Client: The target is a response regulator receiver domain-containing protein from Mucilaginibacter: MPTTILFIEDNTDIRENTTELLELEGYQVITADNGTDGISMAKLHHPNLIISDVVMRGMDGFEVFELLLLDHNTRDIPFIFTSAMSERSHMEKALSIGYCNYLVKPYDDKDLFLIIEKVLGFPR

The starting nanobody, numbered sequentially along its chain, is: QVQLQESGGGLVQAGGSLRLSCAAAGRTSSIYAMGWFRQAPGKEREFVGTMSWGGGRTYYADSVKGRFIISRDNAKNTVYLQMNSLKPEDTAVYYCAALVRLGGYAAFPLYWGQGTQVTVSS

A model of the two together, with the target as the first chain:
């Protein structure tokens, strides 16, 4: 069975381009354009990995992460934050809430695949 | 790549103290933060606390605030977890974790140590 990634990104061009890239690499991709729908998709599809933008209108990526941790069905799903802004402050907030896989925008294909492989291959 | 090795685990009585160490080797100049997670039997791995490498700012889970202190050795790539006022519910395997910059500078995956057992008896 192919590895399934939930990709939460409110920018349509980034969401579509990144989805195509991941699909060409052999992943099955489920998308959401906002945090609320992202949580619904995580619960419905039980992906192997969630990648979420931090800065989104409405529910931000940190809030998505925290809400997924409250549900035993989704709290085990590995999570990667992405952000294009003041990366130090966002990375420190990610550290303070206890989950720190992080991908800084802009990133190339190699960086995206590298972090996915590391997160999915991590023992324990 | 970065390798992490924990040490200092063991058996301690409730109310006691224990100090864990985590030494990092390899491409340690790429470390952004180091910290600790723990996993009790039958439970999910949970965040304990972390220290950002550049500024030395620390963050702790509510369950350990005021009892656990993260520090580091300025001359070494080693982080410590001082655990005071230990309770039986602190019994777990403690894992060192590091956030490490990889690739073309955009990817920051977590790296994990092998874990060290802490057992707190009543």
């Amino acid at each position: 069975m192919p590895t399934t990634i939930l990709f939460i990104e409110d920018n349509t061009d980034i969401r579509e381009n990144t989805t195509e890239l991941l699909e060409l690499e052999g992943y099955q991709v489920i998308t959401a354009d906002n945090g609320t729908d992202g949580i619904s998709m995580a619960k419905l599809h039980h992906p192997n990995l969630i990648i979420s933008d931090v800065v989104m209108r409405g529910m931000d990526g940190f809030e998505v992460f925290e809400l997924l941790l409250l549900d035993h069905n989704t709290r085990d799903i590995p999570f990667i934050f992405t952000s294009a802004m003041s990366e130090r402050s966002h990375m420190e907030k990610a550290l303070s809430i206890g989950y720190c896989n992080y991908l800084v925008k802009p990133y190339d294909d190699k960086d995206l695949f590298l972090i996915i492989e590391k997160v999915l291959g991590f023992p324990r | 790549q970065v390798q992490l090795q924990e040490s200092g685990g063991g058996l301690v009585q409730a109310g006691g103290s224990l100090r864990l160490s985590c030494a990092a080797a390899g491409r340690t100049s790429s470390i952004y933060a180091m910290g600790w997670f723990r996993q009790a039997p039958g439970k999910e791995r949970e965040f304990v606390g972390t220290m950002s490498w550049g500024g030395g700012r620390t963050y702790y889970a509510d369950s350990v605030k005021g009892r656990f202190i993260i520090s580091r050795d300025n001359a070494k790539n080693t982080v410590y977890l001082q655990m005071n006022s230990l309770k039986p519910e602190d019994t777990a395997v403690y894992y060192c974790a590091a956030l490490v910059r990889l690739g073309g500078y955009a990817a920051f995956p977590l790296y994990w140590g092998q874990g060290t057992q802490v057992t707190v008896s009543s």

Consultant: Every structure and every effect on binding here is a computational prediction, not a measurement.

Client: The first substitution is A to F at position 107 in CDR3, where alanine packs against the target's I115. Is this variant a tighter or a looser binder?

Consultant: Looser, by prediction, so the parent sequence stands. No reliable pose emerges; the ring may be too bulky for alanine's place in this arrangement.

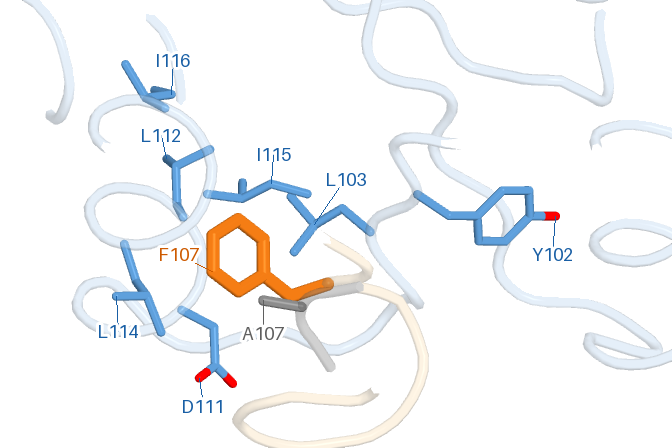
A to F at position 107, overlaid on the parent pose near target Y102 and I115, with the old side chain gray, the new orange and target residues blue. Each close-up shows one of several predicted models, with close polar atoms joined by dashes; the text follows the consensus of the predictions, so the two can differ.

Client: F to H at position 108 changes a CDR3 residue that contacts target M91, Y102 and V104 and pairs backbones with Y102. Keep or toss?

Consultant: Toss; predicted binding worsens. The pose is uncertain, but polar histidine plausibly suits this hydrophobic patch poorly.

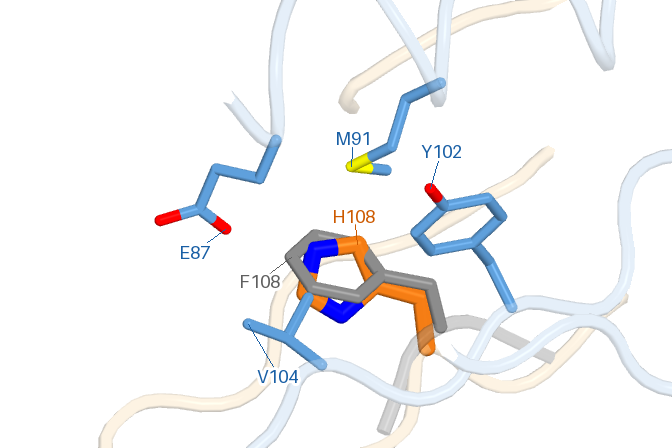
F to H at position 108, overlaid on the parent pose near target M91, Y102 and V104.

Client: Does F to M at position 108, facing that same patch, improve binding?

Consultant: No, it is predicted to make binding worse, again without a dependable pose. Hydrophobicity alone seems insufficient, perhaps because methionine is so flexible.

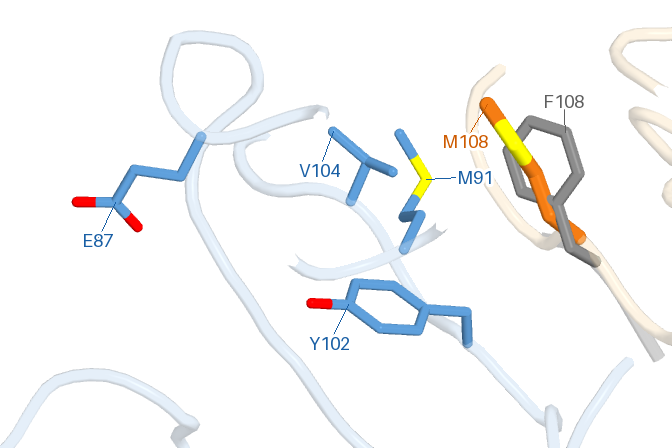
F to M at position 108, with target M91, Y102 and V104.

Client: With Y to S at position 105, where the CDR3 tyrosine only grazes target D111, is binding tighter or looser?

Consultant: Tighter in the prediction, and this becomes the parent sequence. Serine also just brushes D111, so contacts don't explain the gain. A small polar residue may suit the loop better.

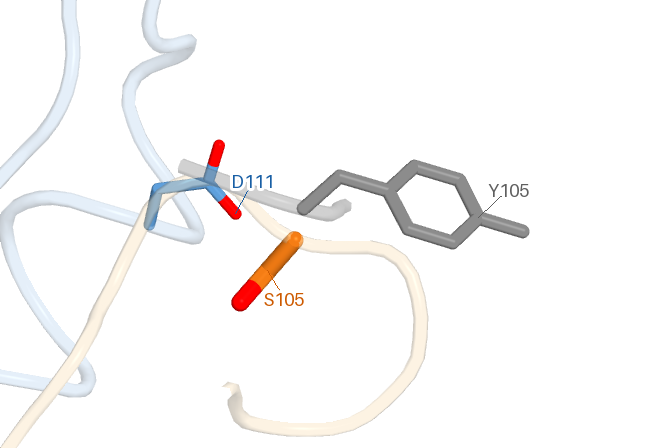
Y to S at position 105, with target D111.

Client: On this parent, A to F at position 107 again replaces the alanine against target I115. Keep or toss?

Consultant: Toss; predicted binding worsens sharply, with no trustworthy pose. Serine at 105 apparently does not help the loop accommodate the ring.

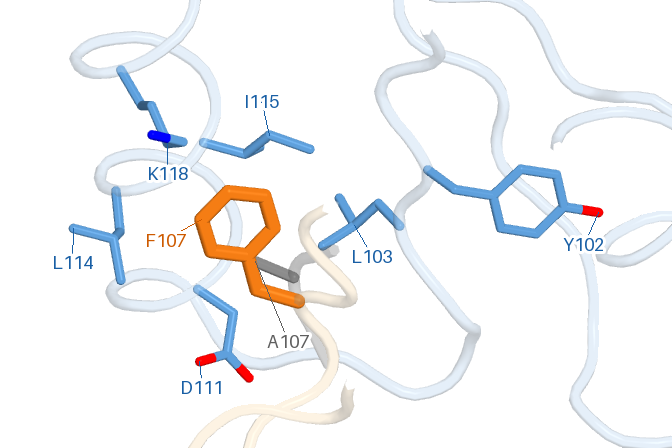
A to F at position 107, with target Y102, L103 and I115.

Client: Next are Y to L at position 32 and F to V at position 108. The CDR1 tyrosine lies against target M91 and L95, and F108 against target M91, Y102 and V104. Do they improve binding?

Consultant: No, the pair is predicted to be roughly neutral, and the parent stays. Leucine retains only M91, while valine keeps its packing and backbone bond with Y102. Binder S105 gains a hydrogen bond to target D111, and binder Y59 loses target S96. Branched valine favors extended backbones and may preserve the pairing, though neither substitution is isolated.

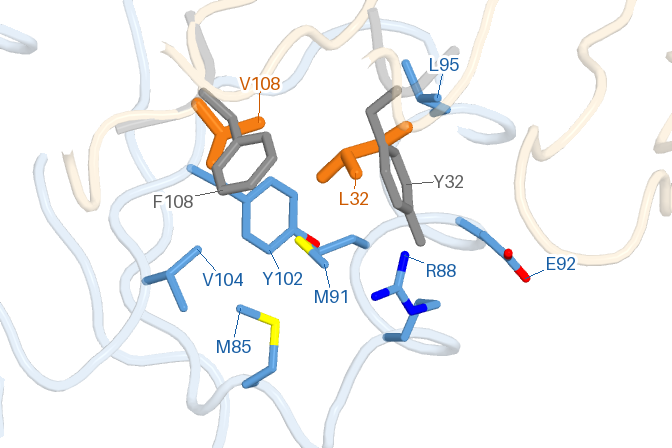
Y to L at position 32 and F to V at position 108, with target M91, L95 and Y102.

Client: Consider L to P at position 102 with F to M at position 108. The CDR3 leucine rests on target L114, and F108 on the M91 patch. Tighter or looser?

Consultant: Predicted to be much looser, with no convincing pose. Methionine was already unfavorable alone, and proline may additionally distort the loop.

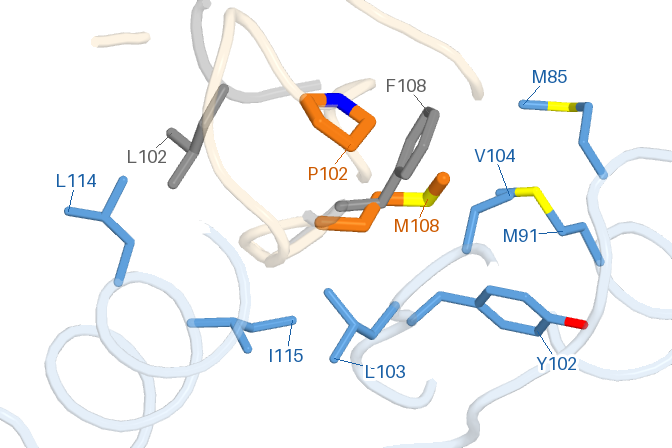
L to P at position 102 and F to M at position 108, overlaid on the parent pose near target M91, Y102 and L114.

Client: L to F at position 99 comes with Y to K at position 111, both in CDR3. The leucine skims target M91, L95 and C100; the tyrosine packs against target K118. Keep or toss?

Consultant: Toss; computed binding worsens and the pose is unresolved. Lysine could repel K118, or phenylalanine could crowd the interface.

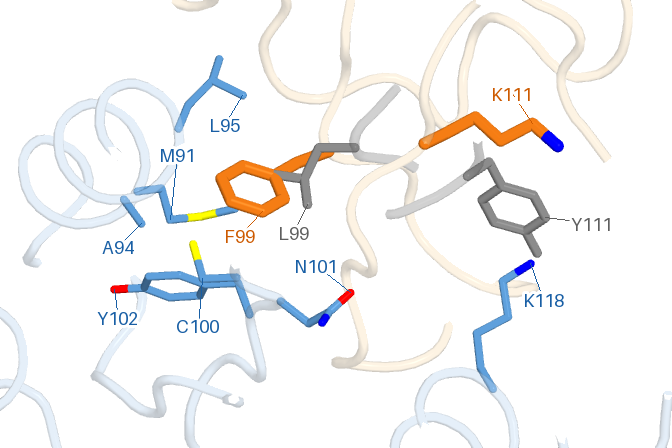
L to F at position 99 and Y to K at position 111, with target L95, C100 and K118.

Client: Take Y to D at position 32 and Y to H at position 59. Y32 covers target M91 and L95, while Y59 in CDR2 hydrogen-bonds to target E92 and packs against it and S96. Does binding improve?

Consultant: No, it is expected to worsen, and no firm pose appears. Aspartate is a poor partner for hydrophobic side chains, and histidine may fall short of E92; either could be responsible.

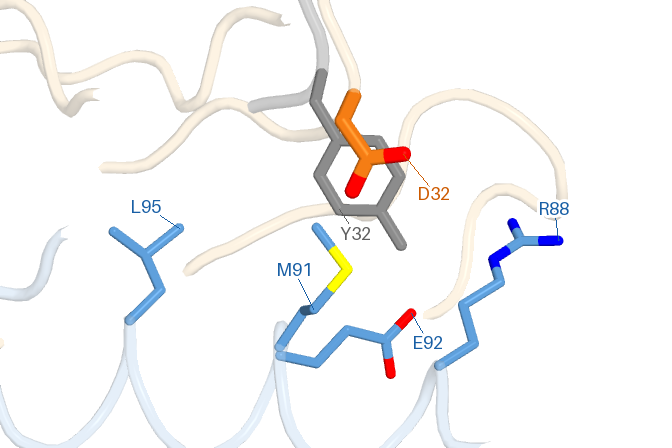
Y to D at position 32, with target M91, E92 and L95.

Client: With S to A at position 105, where serine lightly touches target D111, is the variant tighter or looser?

Consultant: Looser, as modelled. Alanine still grazes D111, but binder A106 loses its packing against target V104. Since serine outperforms both tyrosine and alanine, small size and a hydroxyl may matter together.

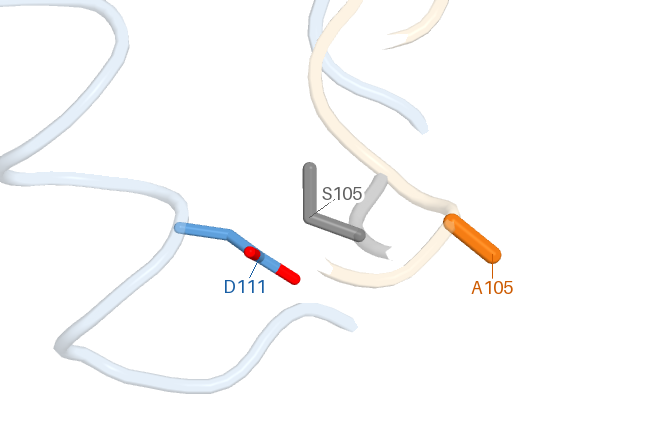
S to A at position 105, with target D111.

Client: S to P at position 52 changes a CDR2 serine that scarcely reaches target E92. Keep or toss?

Consultant: Toss; predicted binding worsens. There is no reliable pose to inspect, but proline may strain the CDR2 backbone.

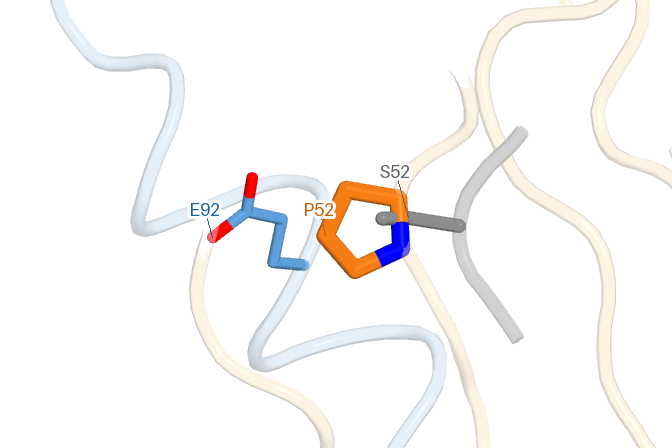
S to P at position 52, with target E92.

Client: Does P to F at position 109, where the CDR3 proline sits against target K118, improve binding?

Consultant: Yes, the predicted gain is large, making this the parent sequence. Phenylalanine contacts target N101, K118 and V119, and the pose shifts. Binder L102 gains target K118, L110 gains L95, and R45 hydrogen-bonds to the G98 backbone. Binder A33 leaves target L95, and E44 moves away from R75 and the like-charged D76. The ring probably covers nonpolar surface that proline cannot reach.

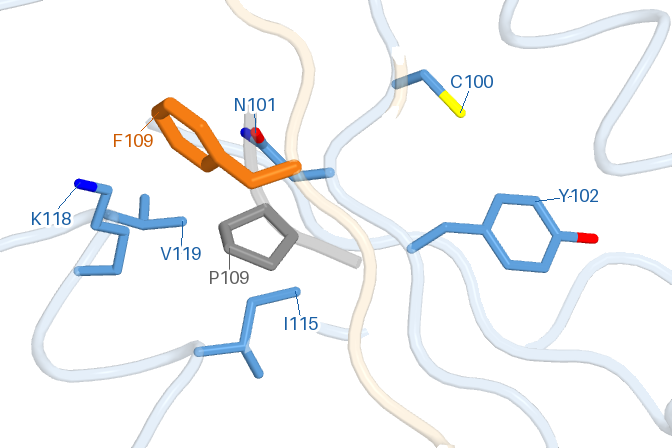
P to F at position 109, with target N101, K118 and V119.

Client: Now L to N at position 99 joins A to F at position 107. The leucine packs against target M91 and C100, the alanine against target I115. Tighter or looser?

Consultant: Far looser by prediction, with no settled pose. Asparagine puts a polar group on a hydrophobic surface, and the ring may still lack room, but their effects cannot be separated.

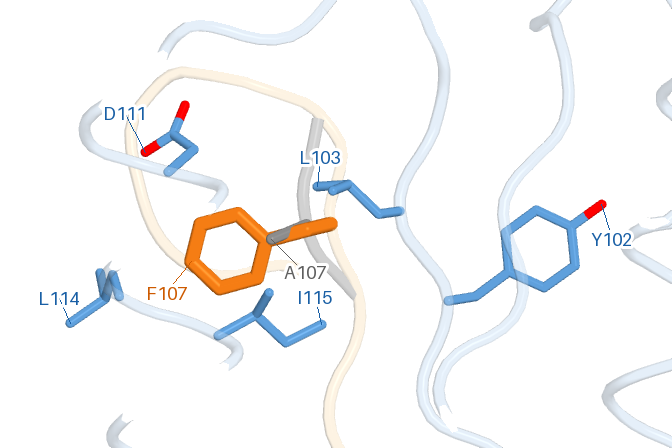
A to F at position 107, with target Y102, L103 and I115.

Client: F to E at position 109 replaces the ring against target N101, K118 and V119. Keep or toss?

Consultant: Toss; computed binding falls steeply. Glutamate forms a salt bridge with K118, and binder R57 gains one with target E92. However, position 109 loses N101 and V119, binder L102 loses target L114 and K118, and binder Y111 loses K118. Charge pairing apparently cannot replace that packing.

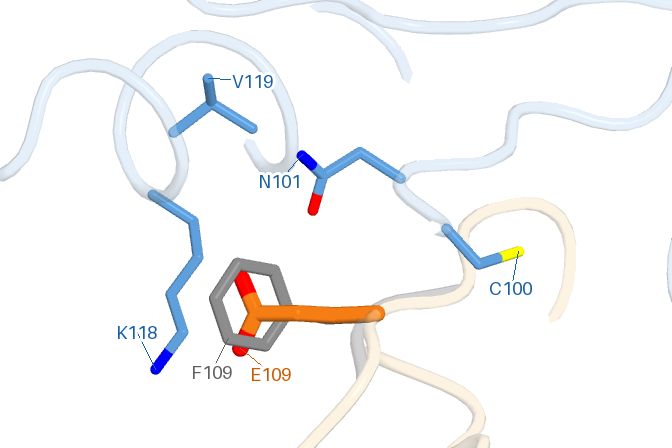
F to E at position 109, with target N101, K118 and V119.

Client: What about S to W at position 52 with A to F at position 107? The serine has no consistent target contact, and the alanine meets target I115. Does binding improve?

Consultant: Yes, in the prediction, and both enter the parent sequence. Tryptophan packs against target M91, E92 and L95. The pose shifts, and F107 takes over F108's earlier role, contacting target M91 and V104 and pairing backbones with Y102. Binder A33 regains target L95, and framework F47 gains I97 and G98. Binder F37 and R45 leave G98, and A106 loses its backbone bond to V104.

CDR3 seems to slide by one residue, giving the ring a place. Tryptophan may support that arrangement, although neither substitution appears alone on this parent.

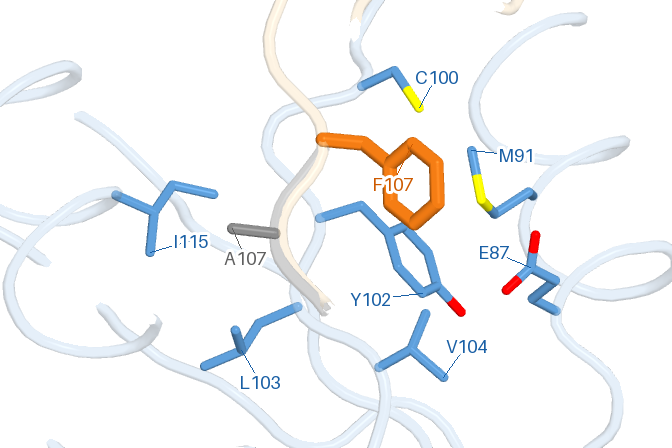
A to F at position 107, with target M91, Y102 and V104.

Client: L to M at position 102 is paired with G to R at position 103. The leucine contacts target L114 and K118, and the glycine grazes target D111 and L114. Tighter or looser?

Consultant: Much looser, as predicted, so the parent stays. Methionine retains only K118, and arginine finds no stable partner, even with D111 nearby. The pose shifts, trading the target contacts of binder A33 and F47 for others, including a hydrogen bond from W52 to target E92. Losing leucine's fit or glycine's flexibility could explain the drop.

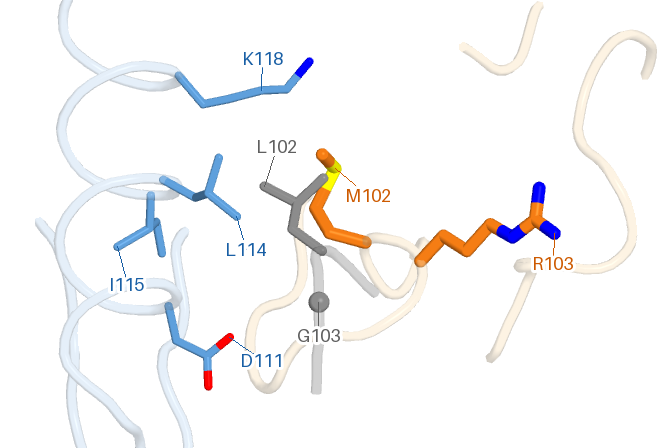
L to M at position 102 and G to R at position 103, with target D111, L114 and K118.

Client: Which design is best overall?

Consultant: The one carrying W52, S105, F107 and F109, predicted to bind far better than the start, with a confidently modelled interface: QVQLQESGGGLVQAGGSLRLSCAAAGRTSSIYAMGWFRQAPGKEREFVGTMWWGGGRTYYADSVKGRFIISRDNAKNTVYLQMNSLKPEDTAVYYCAALVRLGGSAFFFLYWGQGTQVTVSS

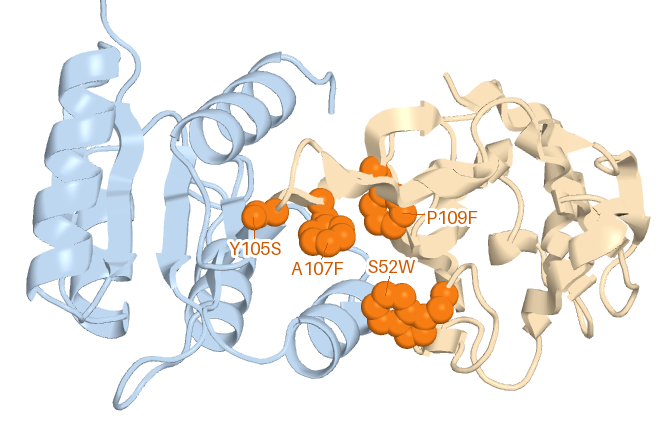
The final complex, with the target pale blue, the binder pale orange and side chains that differ from the start as orange spheres.

Client: What does this target want from a binder?

Consultant: The predictions favor hydrophobic cover on two patches, with backbone pairing along the strand between them. On the target's M91 and L95 patch, they favor large aromatics at binder positions 32, 52 and 59, supported by A33 and T50. Binder F107 contacts target M91 and V104 and pairs with Y102, while L99 rests on C100.

On the patch spanning target L114 to F122, they favor leucine at binder position 102 and an aromatic against K118 and V119. F108 supplies that ring in the final pose, although F109 held the spot when it arrived. Position 105 suits serine, which ends up hydrogen-bonded to the target's V104 and P106 backbone and to D111.

The predictions argue against proline at 52, glutamate at 109 and, in the earlier pose, histidine or methionine at 108. Replacing L99 or L102 also fares poorly, though only paired variants show it. Phenylalanine at 107 is favored only alongside W52 and F109, so bulk there should be judged together with how the whole loop sits.